Side-chain requirements of a nanobody against zebrafish MESH1

The site considered here on MESH1, the guanosine-3',5'-bis(diphosphate) 3'-pyrophosphohydrolase of Danio rerio, poses a problem of mixed chemistry. Acidic, basic and aromatic side chains lie close together, and a binder must compensate for the water it strips from any charged group. All structures and outcomes below were predicted by computation, and none was measured.

Target sequence: MNCSSTAVLLETVNFAAEKHRNQRHKDPEGTPYINHPIGVARILSHEGEITDVEVIQAALLHDTVEDTDTTFEELESVFGATVARIVQGVTDDKSLPKAERERQQVEHAPHCSHQAKLVKLADKLYNLRDLNRCTPEGWSAQRVQEYFEWASQVVKGLRGTNAAIEEKLQQLFLERGVKL

Starting nanobody sequence: QVQLVESGGGLVQPGGSLRLSCAASGFTFEDSDIDDVGWFRQAPGQGLEAVAAISLSSGSTYYADSVKGRFTISRDNSKNTLYLQMNSLRAEDTAVYYCAAIDFDRDHPFDPKYYWGQGTLVTVSS

Here is the predicted structure of the unmutated complex.
């Protein structure tokens, strides 16, 4: 039982690590991108107390279709329909203009599945913490503030999903003077 | 398809002034997914340094501390051109100056896409 879940998660991490192997954050250190999906999965398991293996797998995989040559069909074939569906629910439609994608994240947040909402919450928490740690090169303080304000509108639609993660997000918004 | 072509570099004496231009094509400053345009520089034997940037949506500006009060970034939307006015030039301003366009994704704030020009050399010496 425990060994089976361990093997499944290790295979998922291995797949994501291989897909992201040449991807780096554009921070001063050039941090390997795989740290992001691992960090999002860790937030779910350790701070959200999530034990649903398929949610953890989806968090590990959530940028593979968006950022690599991975397809939803490949994810379904390898990891099953549930994992693929969660990843699909958290992947933007890149055929749309950026402003429309950002607006749709806000509008669609309250309507996505509970499992997708969990991944979205953890992803926002990871990103906001990362912005507090390091400002992207060339960003102004105003740009960082605008990101927090937009993220708060998305998170508002995700309320009622995981109290522990939501409390941590609320603290970050409060520190920036952003009302959730 | 995004292209950036710098011009206006050259040799100038300390205390002098120079104006760099960057002609953009493949996108417009008024209607694009590009978030910022700006200037970076690389001095001999050193890494790339952000010099100045301007947000296409808000108009807010960024300047490195080393150039504040001496350099001014501006744009002309009708010509789709970015400018850097460099005044009170110093020897340490000697570098290759690159125009850049920056497209960031709010889901991936540390994975923006950069589009770079070829660079223009500025030499500040007697």
């Amino acid at each position: 039982m425990n060994c089976s879940s361990t093997a499944v998660l290790l295979e998922t991490v291995n797949f994501a690590a291989e897909k992201h192997r040449n991807q780096r954050h554009k921070d001063p250190e050039g941090t390997p991108y795989i740290n992001h999906p691992i960090g999002v999965a860790r937030i779910l398991s350790h701070e959200g107390e999530i034990t649903d293996v398929e949610v953890i797998q989806a968090a590990l995989l959530h940028d593979t279709v968006e950022d690599t040559d991975t397809t939803f069909e490949e994810l379904e074939s390898v990891f099953g329909a549930t994992v693929a569906r969660i990843v699909q629910g958290v992947t933007d439609d890149k055929s749309l203009p950026k402003a429309e994608r950002e607006r749709q994240q806000v509008e669609h947040a309250p309507h996505c599945s509970h499992q997708a909402k969990l991944v979205k919450l953890a992803d926002k928490l990871y990103n906001l913490r990362d912005l507090n740690r390091c400002t992207p090169e060339g960003w102004s303080a105003q740009r960082v503030q605008e990101y927090f304000e937009w993220a708060s509108q998305v998170v508002k639609g995700l309320r009622g999903t995981n109290a522990a993660i939501e409390e941590k997000l609320q603290q970050l918004f409060l520190e920036r003077g952003v009302k959730l | 398809q995004v292209q950036l072509v710098e011009s206006g570099g050259g040799l100038v004496q300390p205390g002098g002034s120079l104006r760099l231009s960057c002609a953009a094509s493949g996108f417009t400053f008024e209607d694009s997914d590009i978030d910022d345009v700006g200037w970076f520089r690389q001095a001999p034997g050193q890494g790339l340094e952000a010099v100045a940037a301007i947000s296409l949506s808000s108009g807010s500006t960024y300047y490195a501390d080393s150039v504040k009060g001496r350099f001014t970034i501006s744009r002309d939307n009708s010509k789709n051109t970015l400018y850097l006015q460099m005044n009170s030039l110093r020897a340490e301003d000697t570098a290759v100056y690159y125009c850049a366009a920056i497209d960031f994704d709010r889901d991936h704030p540390f994975d923006p896409k950069y589009y770079w020009g070829q660079g223009t050399l500025v030499t500040v010496s007697s």

Numbering is sequential along each chain and follows no antibody scheme. Edited residues belong to the binder, and their contact partners to the target. Each variant was compared with the parent sequence, the best design at that point.

Variant 1 combined S to T at position 60 in CDR2 with F to Y at position 104 and D to S at position 107 in CDR3. S60 had touched target Q142, F104 had rested against W139 and R143, and D107 had paired with K124 near the acidic E66, D92 and D123. Predicted binding with these edits held, and the parent sequence was kept. Y104 added a hydrogen bond to W139, while S107 hydrogen-bonded to D92 and Q105. Relief of repulsion may have offset the lost salt bridge.

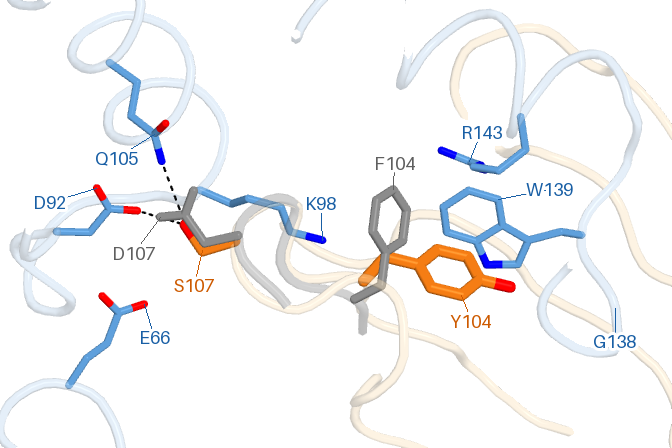
D to S at position 107 and F to Y at position 104 (old side chains gray, new orange), with target D92, Q105 and W139 (blue). Throughout, dashed lines are the polar contacts of just the one model drawn; the text follows the consensus of the predictions, so the two can differ.

Variant 2 changed H to R at position 108 in CDR3, where histidine had hydrogen-bonded to target Y33, D63 and D67. Modelled binding was essentially unaffected, and the edit was dropped. Arginine formed salt bridges with D63, E66 and D67 but approached K94, whose positive charge may have cancelled the benefit.

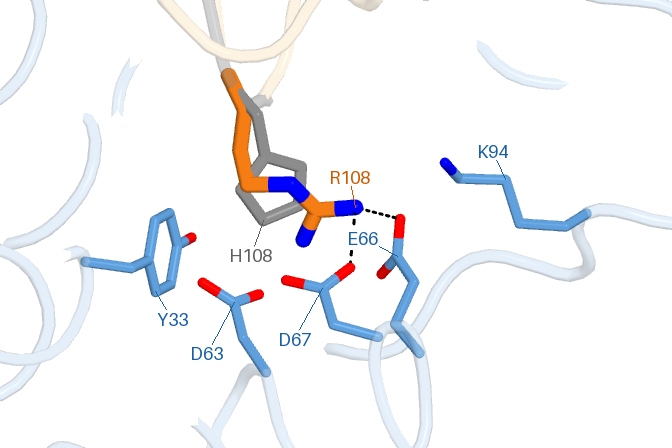
H to R at position 108, with target Y33, D63, E66, D67 and K94.

Variant 3 combined F to W at position 104, D to S at position 107 and H to R at position 108, replacing contacts with target W139, K124 and Y33, respectively. The computed outcome against the parent sequence was negative for binding. The new residues could not be placed reliably. Tryptophan's bulk was a plausible cause, since the other edits had appeared separately in neutral variants.

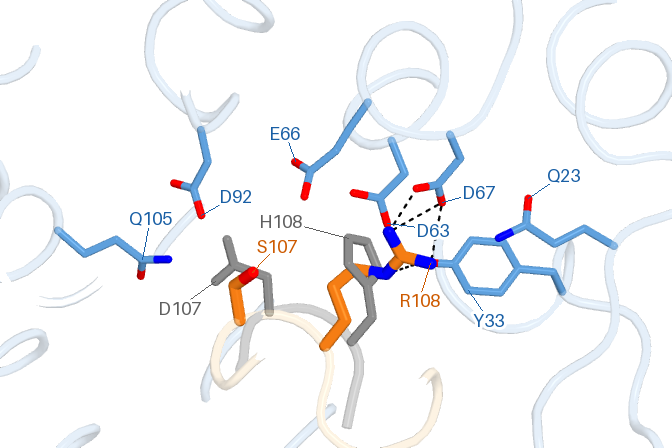
D to S at position 107 and H to R at position 108, with target E66, D67 and D92.

Variant 4 carried D to M at position 36 in CDR1, with R to F at position 106 and P to M at position 109 in CDR3. D36 had paired with target R143 and R106 with E102, while P109 had lain against L131, W139 and Y147. This binder was a weaker predicted hit than the parent sequence. Its geometry was uncertain, but losing the salt bridges may have contributed.

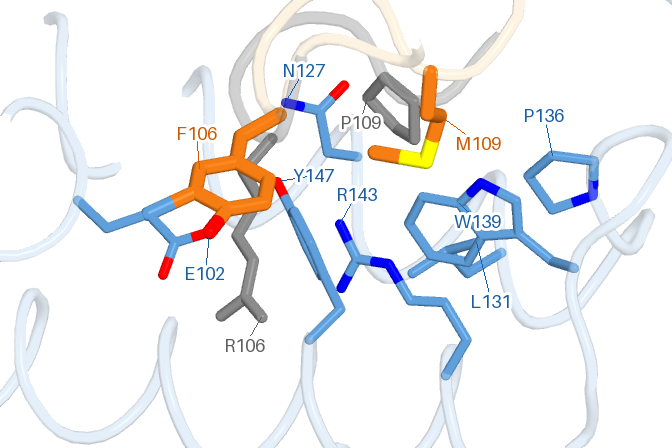
R to F at position 106 and P to M at position 109, with target E102, W139 and Y147.

Variant 5 introduced D to M at position 35, D to H at position 36 and Y to N at position 114. The CDR1 aspartates had paired with target K98 and R143, and Y114 in CDR3 had grazed E137. Predicted binding worsened. No dependable structure emerged, although removing acids that faced basic residues offered a possible explanation.

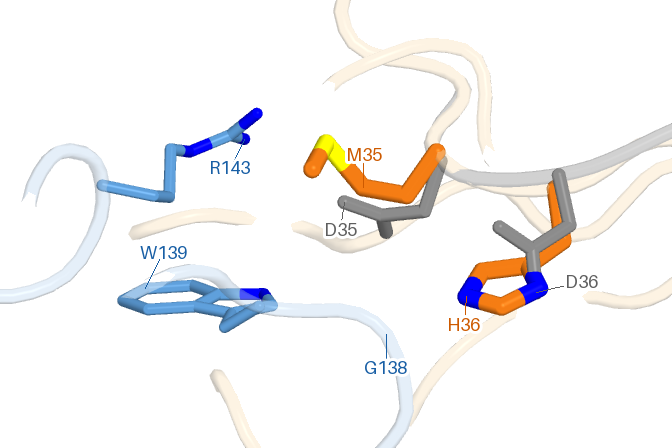
D to M at position 35 and D to H at position 36, with the old binder overlaid on the new pose near target W139 and R143.

Variant 6 made the edits D to Y at position 36, S to T at position 58 and D to Y at position 105. D36 had paired with target R143, S58 in CDR2 had skimmed Q142 and E146, and D105 in CDR3 had paired with K94. Modelled binding suffered. The new contacts were unresolved, but this was another unfavorable combination lacking the acid at binder position 36.

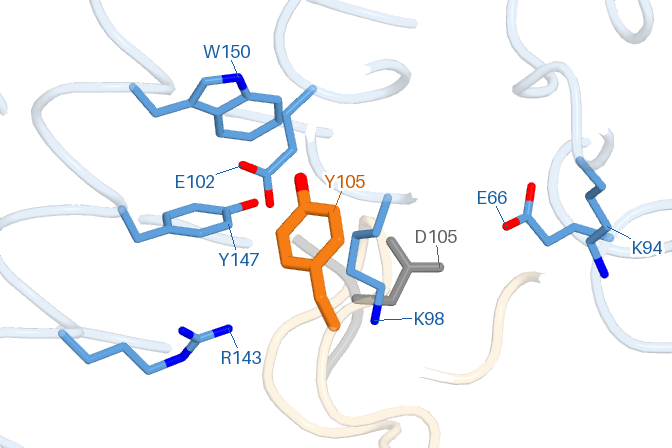
D to Y at position 105, with target E66, K94 and K98.

Variant 7 combined R to K at position 106, K to E at position 113 and Y to L at position 114, all in CDR3. R106 had contacted target E102, Y147 and W150, K113 had lacked a steady partner, and Y114 had grazed E137. The computed outcome was strongly positive for binding, and this variant became the parent sequence. K106 kept arginine's partners, E113 just reached K26, and L114 settled against E137, while binder S55 and S60 gained hydrogen bonds to target E146. The loop may have seated better, but no edit could be credited individually.

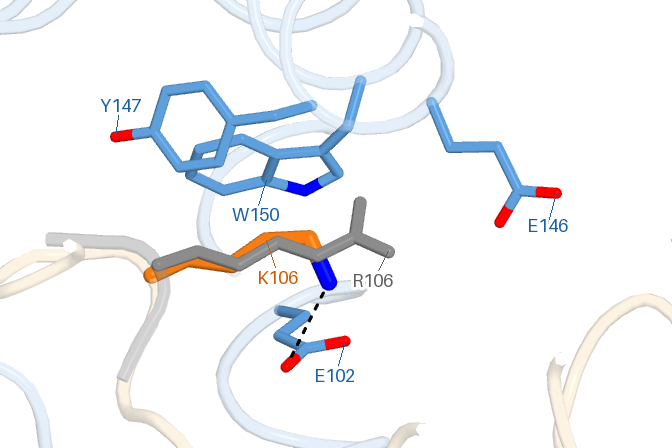
R to K at position 106, with target E102, Y147 and W150.

Variant 8 carried Y to N at position 62, D to E at position 103 and F to M at position 104. Y62 in CDR2 had covered target S140 and A141, D103 in CDR3 had paired with K98, and F104 had met W139, R143 and Y147. The binder was a far weaker predicted hit. N62 and E103 made only marginal contact, and M104 lost Y147, suggesting a looser fit.

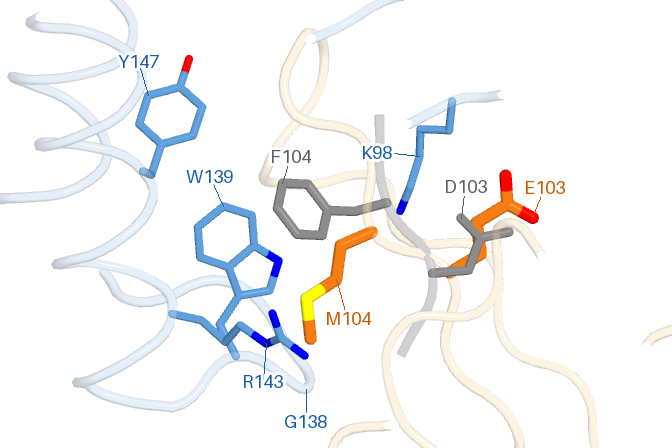
F to M at position 104 and D to E at position 103, with target K98, W139 and Y147.

Variant 9 introduced S to L at position 55, H to R at position 108 and P to I at position 109. S55 in CDR2 had hydrogen-bonded to target R143 and E146, H108 to Y33 and D67, and P109 had touched N127, W139 and Y147. Predicted binding worsened greatly. R108 formed salt bridges and I109 reached L131 and P136, but L55 lost serine's hydrogen bonds. That loss, or strain from the larger side chains, may have outweighed the gains.

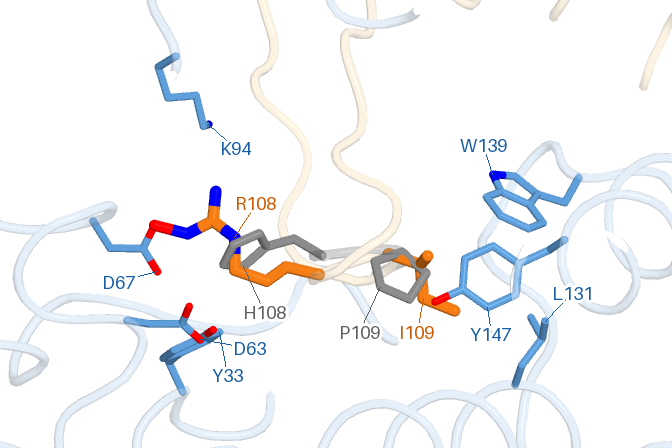
H to R at position 108 and P to I at position 109, with target D67, L131 and W139.

Variant 10 combined S to W at position 55, Y to L at position 62 and I to V at position 102. S55 had bonded to target R143 and E146, Y62 had covered S140 and A141, and I102 in CDR3 had touched G138. Modelled binding suffered severely. Without a trustworthy pose, crowding by tryptophan and loss of the tyrosine surface remained conjectures.

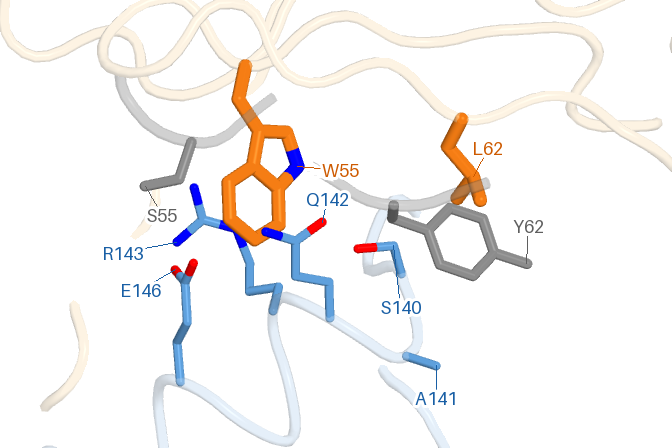
S to W at position 55 and Y to L at position 62, with target S140, A141 and R143.

Variant 11 carried K to R at position 106, D to E at position 111 and E to K at position 113. K106 had paired with target E102, and D111 in CDR3 with K26, which E113 had only brushed. The computed outcome was flat, leaving the parent sequence in place. R106 retained lysine's contacts, and E111 moved to Q23 and Y33. Tolerance of the reversions at 106 and 113 pointed tentatively to position 114 as the source of the earlier gain.

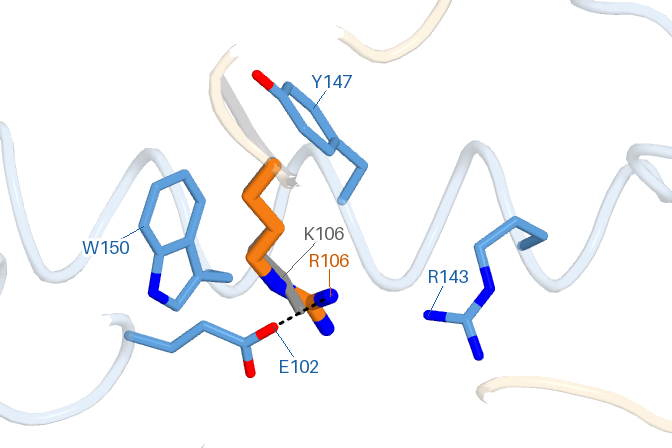
K to R at position 106, with target E102, R143 and W150.

Variant 12 introduced F to I at position 104, D to N at position 107 and F to M at position 110. F104 had met target W139, R143 and Y147, D107 had faced E66, D92 and D123, and F110 in CDR3 had touched H25, D130, L131, C134 and P136. This binder was a stronger predicted hit and became the parent sequence. N107 hydrogen-bonded to E66, D92 and Q105, while I104 and M110 preserved much of the packing. Exchanging repulsion for hydrogen bonds probably helped, although that edit was not isolated.

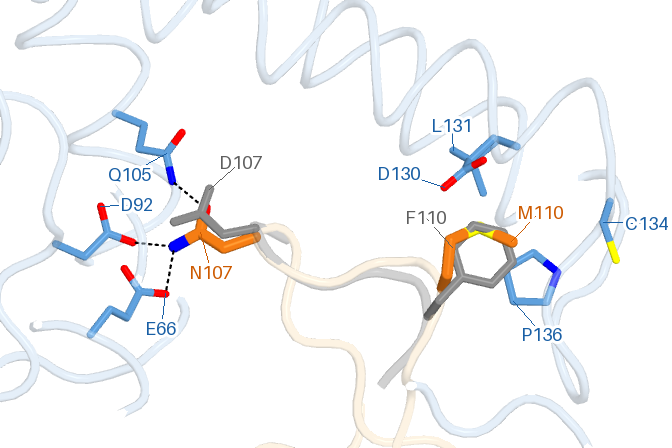
F to M at position 110 and D to N at position 107, with target E66, D92, L131 and P136.

Variant 13 combined K to R at position 106, N to S at position 107 and D to E at position 111. K106 had paired with target E102, N107 had bonded to E66, D92 and Q105, and D111 to H25 and the K26 backbone. Predicted binding worsened sharply. S107 no longer reached E66, E111 lost the backbone bond, and R106 lay near the like-charged R143. Because variant 11 had tolerated the other edits, losing asparagine was the likeliest cause, though the backgrounds differed.

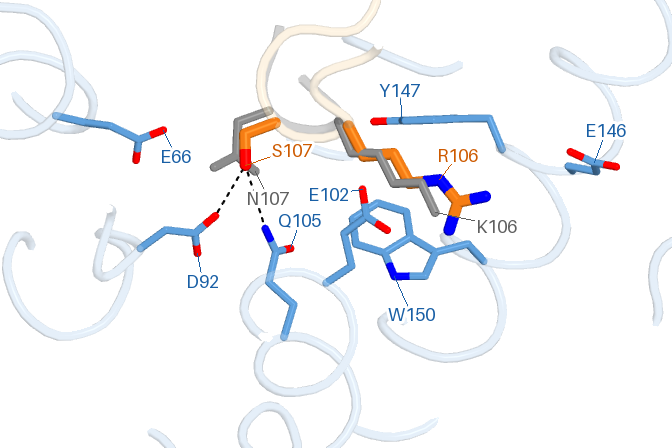
K to R at position 106 and N to S at position 107, with target E66, D92 and E102.

Variant 14 carried D to N at position 31, D to E at position 103 and E to K at position 113. D31 in CDR1 had lacked a stable partner, whereas D103 and E113 had paired with target K98 and K26. Modelled binding was little affected, and the edits were set aside. N31 remained unengaged and both salt bridges faded, suggesting that these pairs contributed little overall.

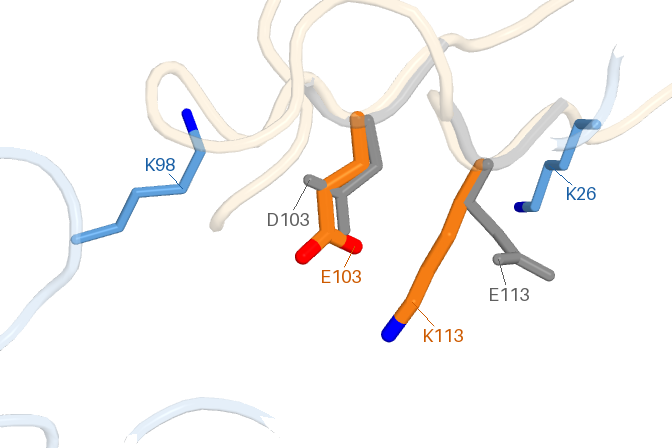
D to E at position 103 and E to K at position 113, with target K26 and K98.

Variant 15 introduced M to F at position 110, E to K at position 113 and L to K at position 114. M110 had occupied the patch around target L131, E113 had paired with K26, and L114 had rested on E137. The computed comparison was flat, so the parent sequence stood. F110 spread onto H25, K26, D27 and T135, while the lysines made little contact. Either these effects cancelled or leucine itself was dispensable.

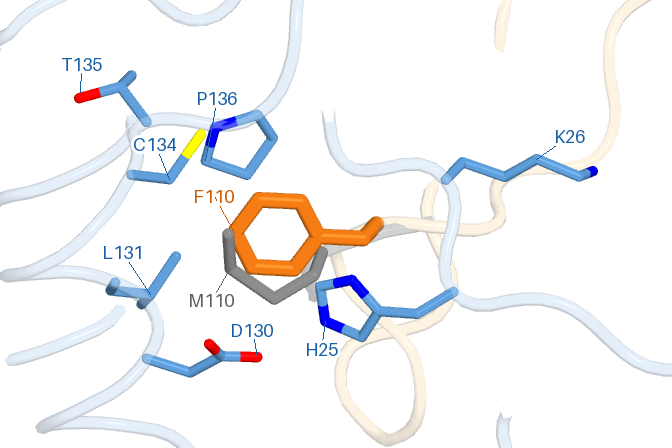
M to F at position 110, with target H25, L131, C134 and P136.

Variant 16 changed only D to E at position 103, where aspartate had formed a salt bridge with target K98. The binder was a slightly stronger predicted hit and became the parent sequence. Glutamate scarcely reached K98, so the contacts did not explain this small gain.

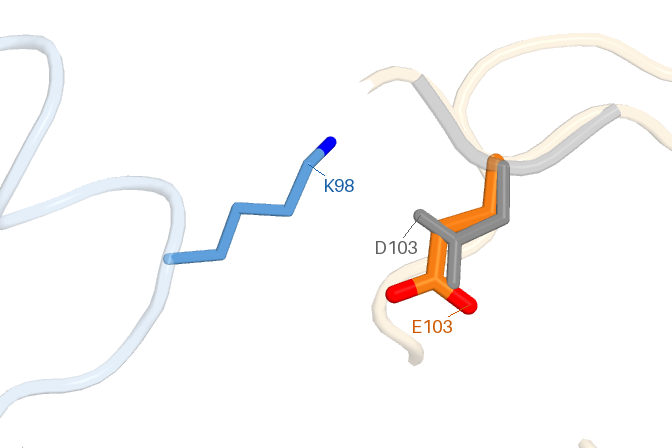
D to E at position 103, with target K98.

Variant 17 combined K to F at position 106, N to H at position 107 and L to R at position 114. K106 had paired with target E102, N107 had bonded to E66, D92 and Q105, and L114 had touched E137. Predicted binding worsened. F106 stayed against Y147 and W150 without the salt bridge, H107 lost the bonds to E66 and Q105, and R114 only skimmed E137. Poorer polar pairing was a likely cause.

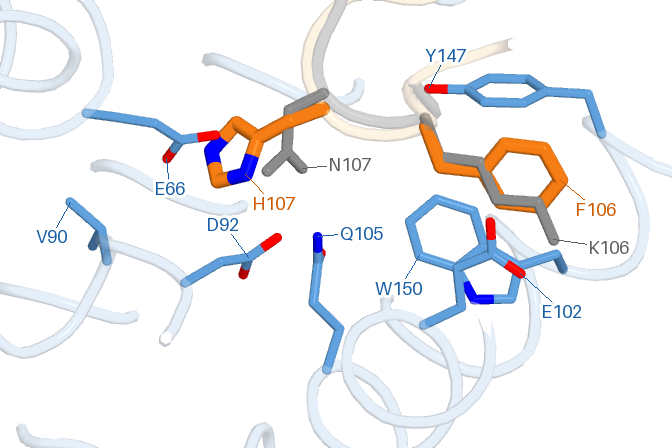
N to H at position 107 and K to F at position 106, with target E66, E102 and Q105.

Variant 18 changed P to V at position 109, where proline had lain against target N127, W139 and Y147. Modelled binding was about the same, and proline was retained. Valine kept these partners and added L131, suggesting that a compact nonpolar side chain sufficed.

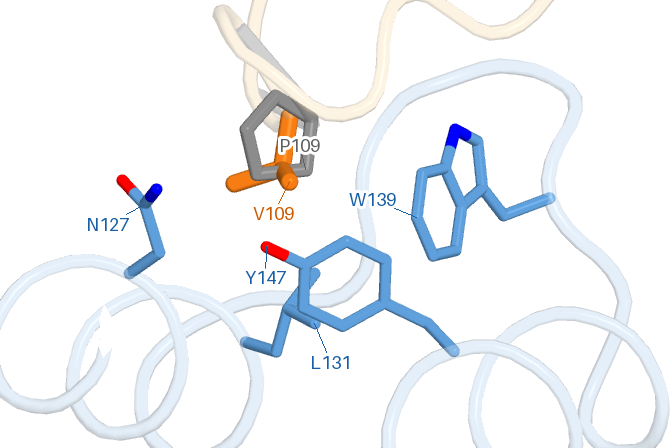
P to V at position 109, with target N127, L131, W139 and Y147.

Variant 19 carried E to Q at position 103, H to N at position 108 and D to Q at position 111. E103 had brushed target K98, H108 had bonded to Y33 and D67, and D111 to H25 and K26. The computed outcome was negative for binding. Q103 remained marginal, N108 lost D67, and Q111 traded its hydrogen bonds for bonding to the R24 backbone, which may have loosened the loop.

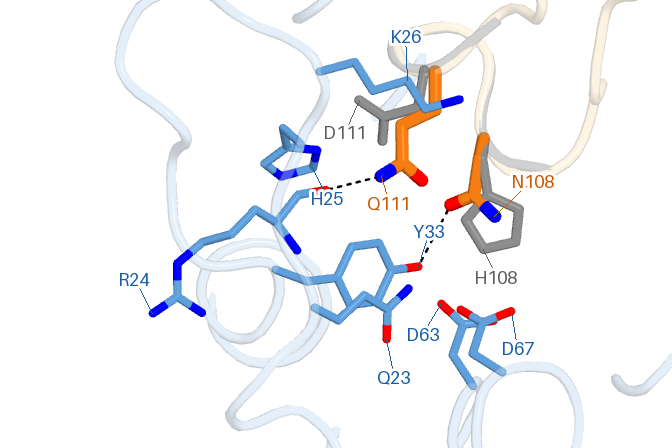
D to Q at position 111 and H to N at position 108, with target R24, H25, Y33 and D67.

The best design overall was variant 16, predicted to bind far better than the starting nanobody, with a confidently modelled interface. It carried E103, I104, K106, N107, M110, E113 and L114, all in CDR3.

Final sequence: QVQLVESGGGLVQPGGSLRLSCAASGFTFEDSDIDDVGWFRQAPGQGLEAVAAISLSSGSTYYADSVKGRFTISRDNSKNTLYLQMNSLRAEDTAVYYCAAIEIDKNHPMDPELYWGQGTLVTVSS

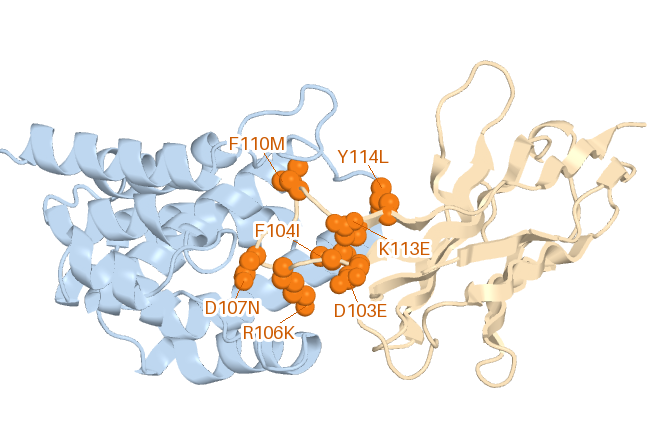
The final complex, with the target pale blue, the binder pale orange and side chains that differ from the start as orange spheres.

The predictions favored an interface carried by CDR3, although most positions were judged only in combination. They favored a basic side chain at binder position 106, pairing with target E102 alongside Y147 and W150, and a neutral amide at 107, bonding to E66, D92 and Q105. Histidine or arginine suited position 108 beside target Y33 and D67, and an acid, preferably aspartate, suited 111 beside H25 and K26. Nonpolar contact came from isoleucine or phenylalanine at 104, proline or valine at 109, and methionine or phenylalanine at 110, with leucine a reasonable choice at 114.

Outside CDR3, the predictions favored keeping binder D35 and D36 opposite target K98 and R143, a small polar residue at 55, and tyrosine at 62. They disfavored combinations that removed those acids or that tyrosine, put a large hydrophobic residue at 55 or phenylalanine at 106, or gave up the asparagine at 107.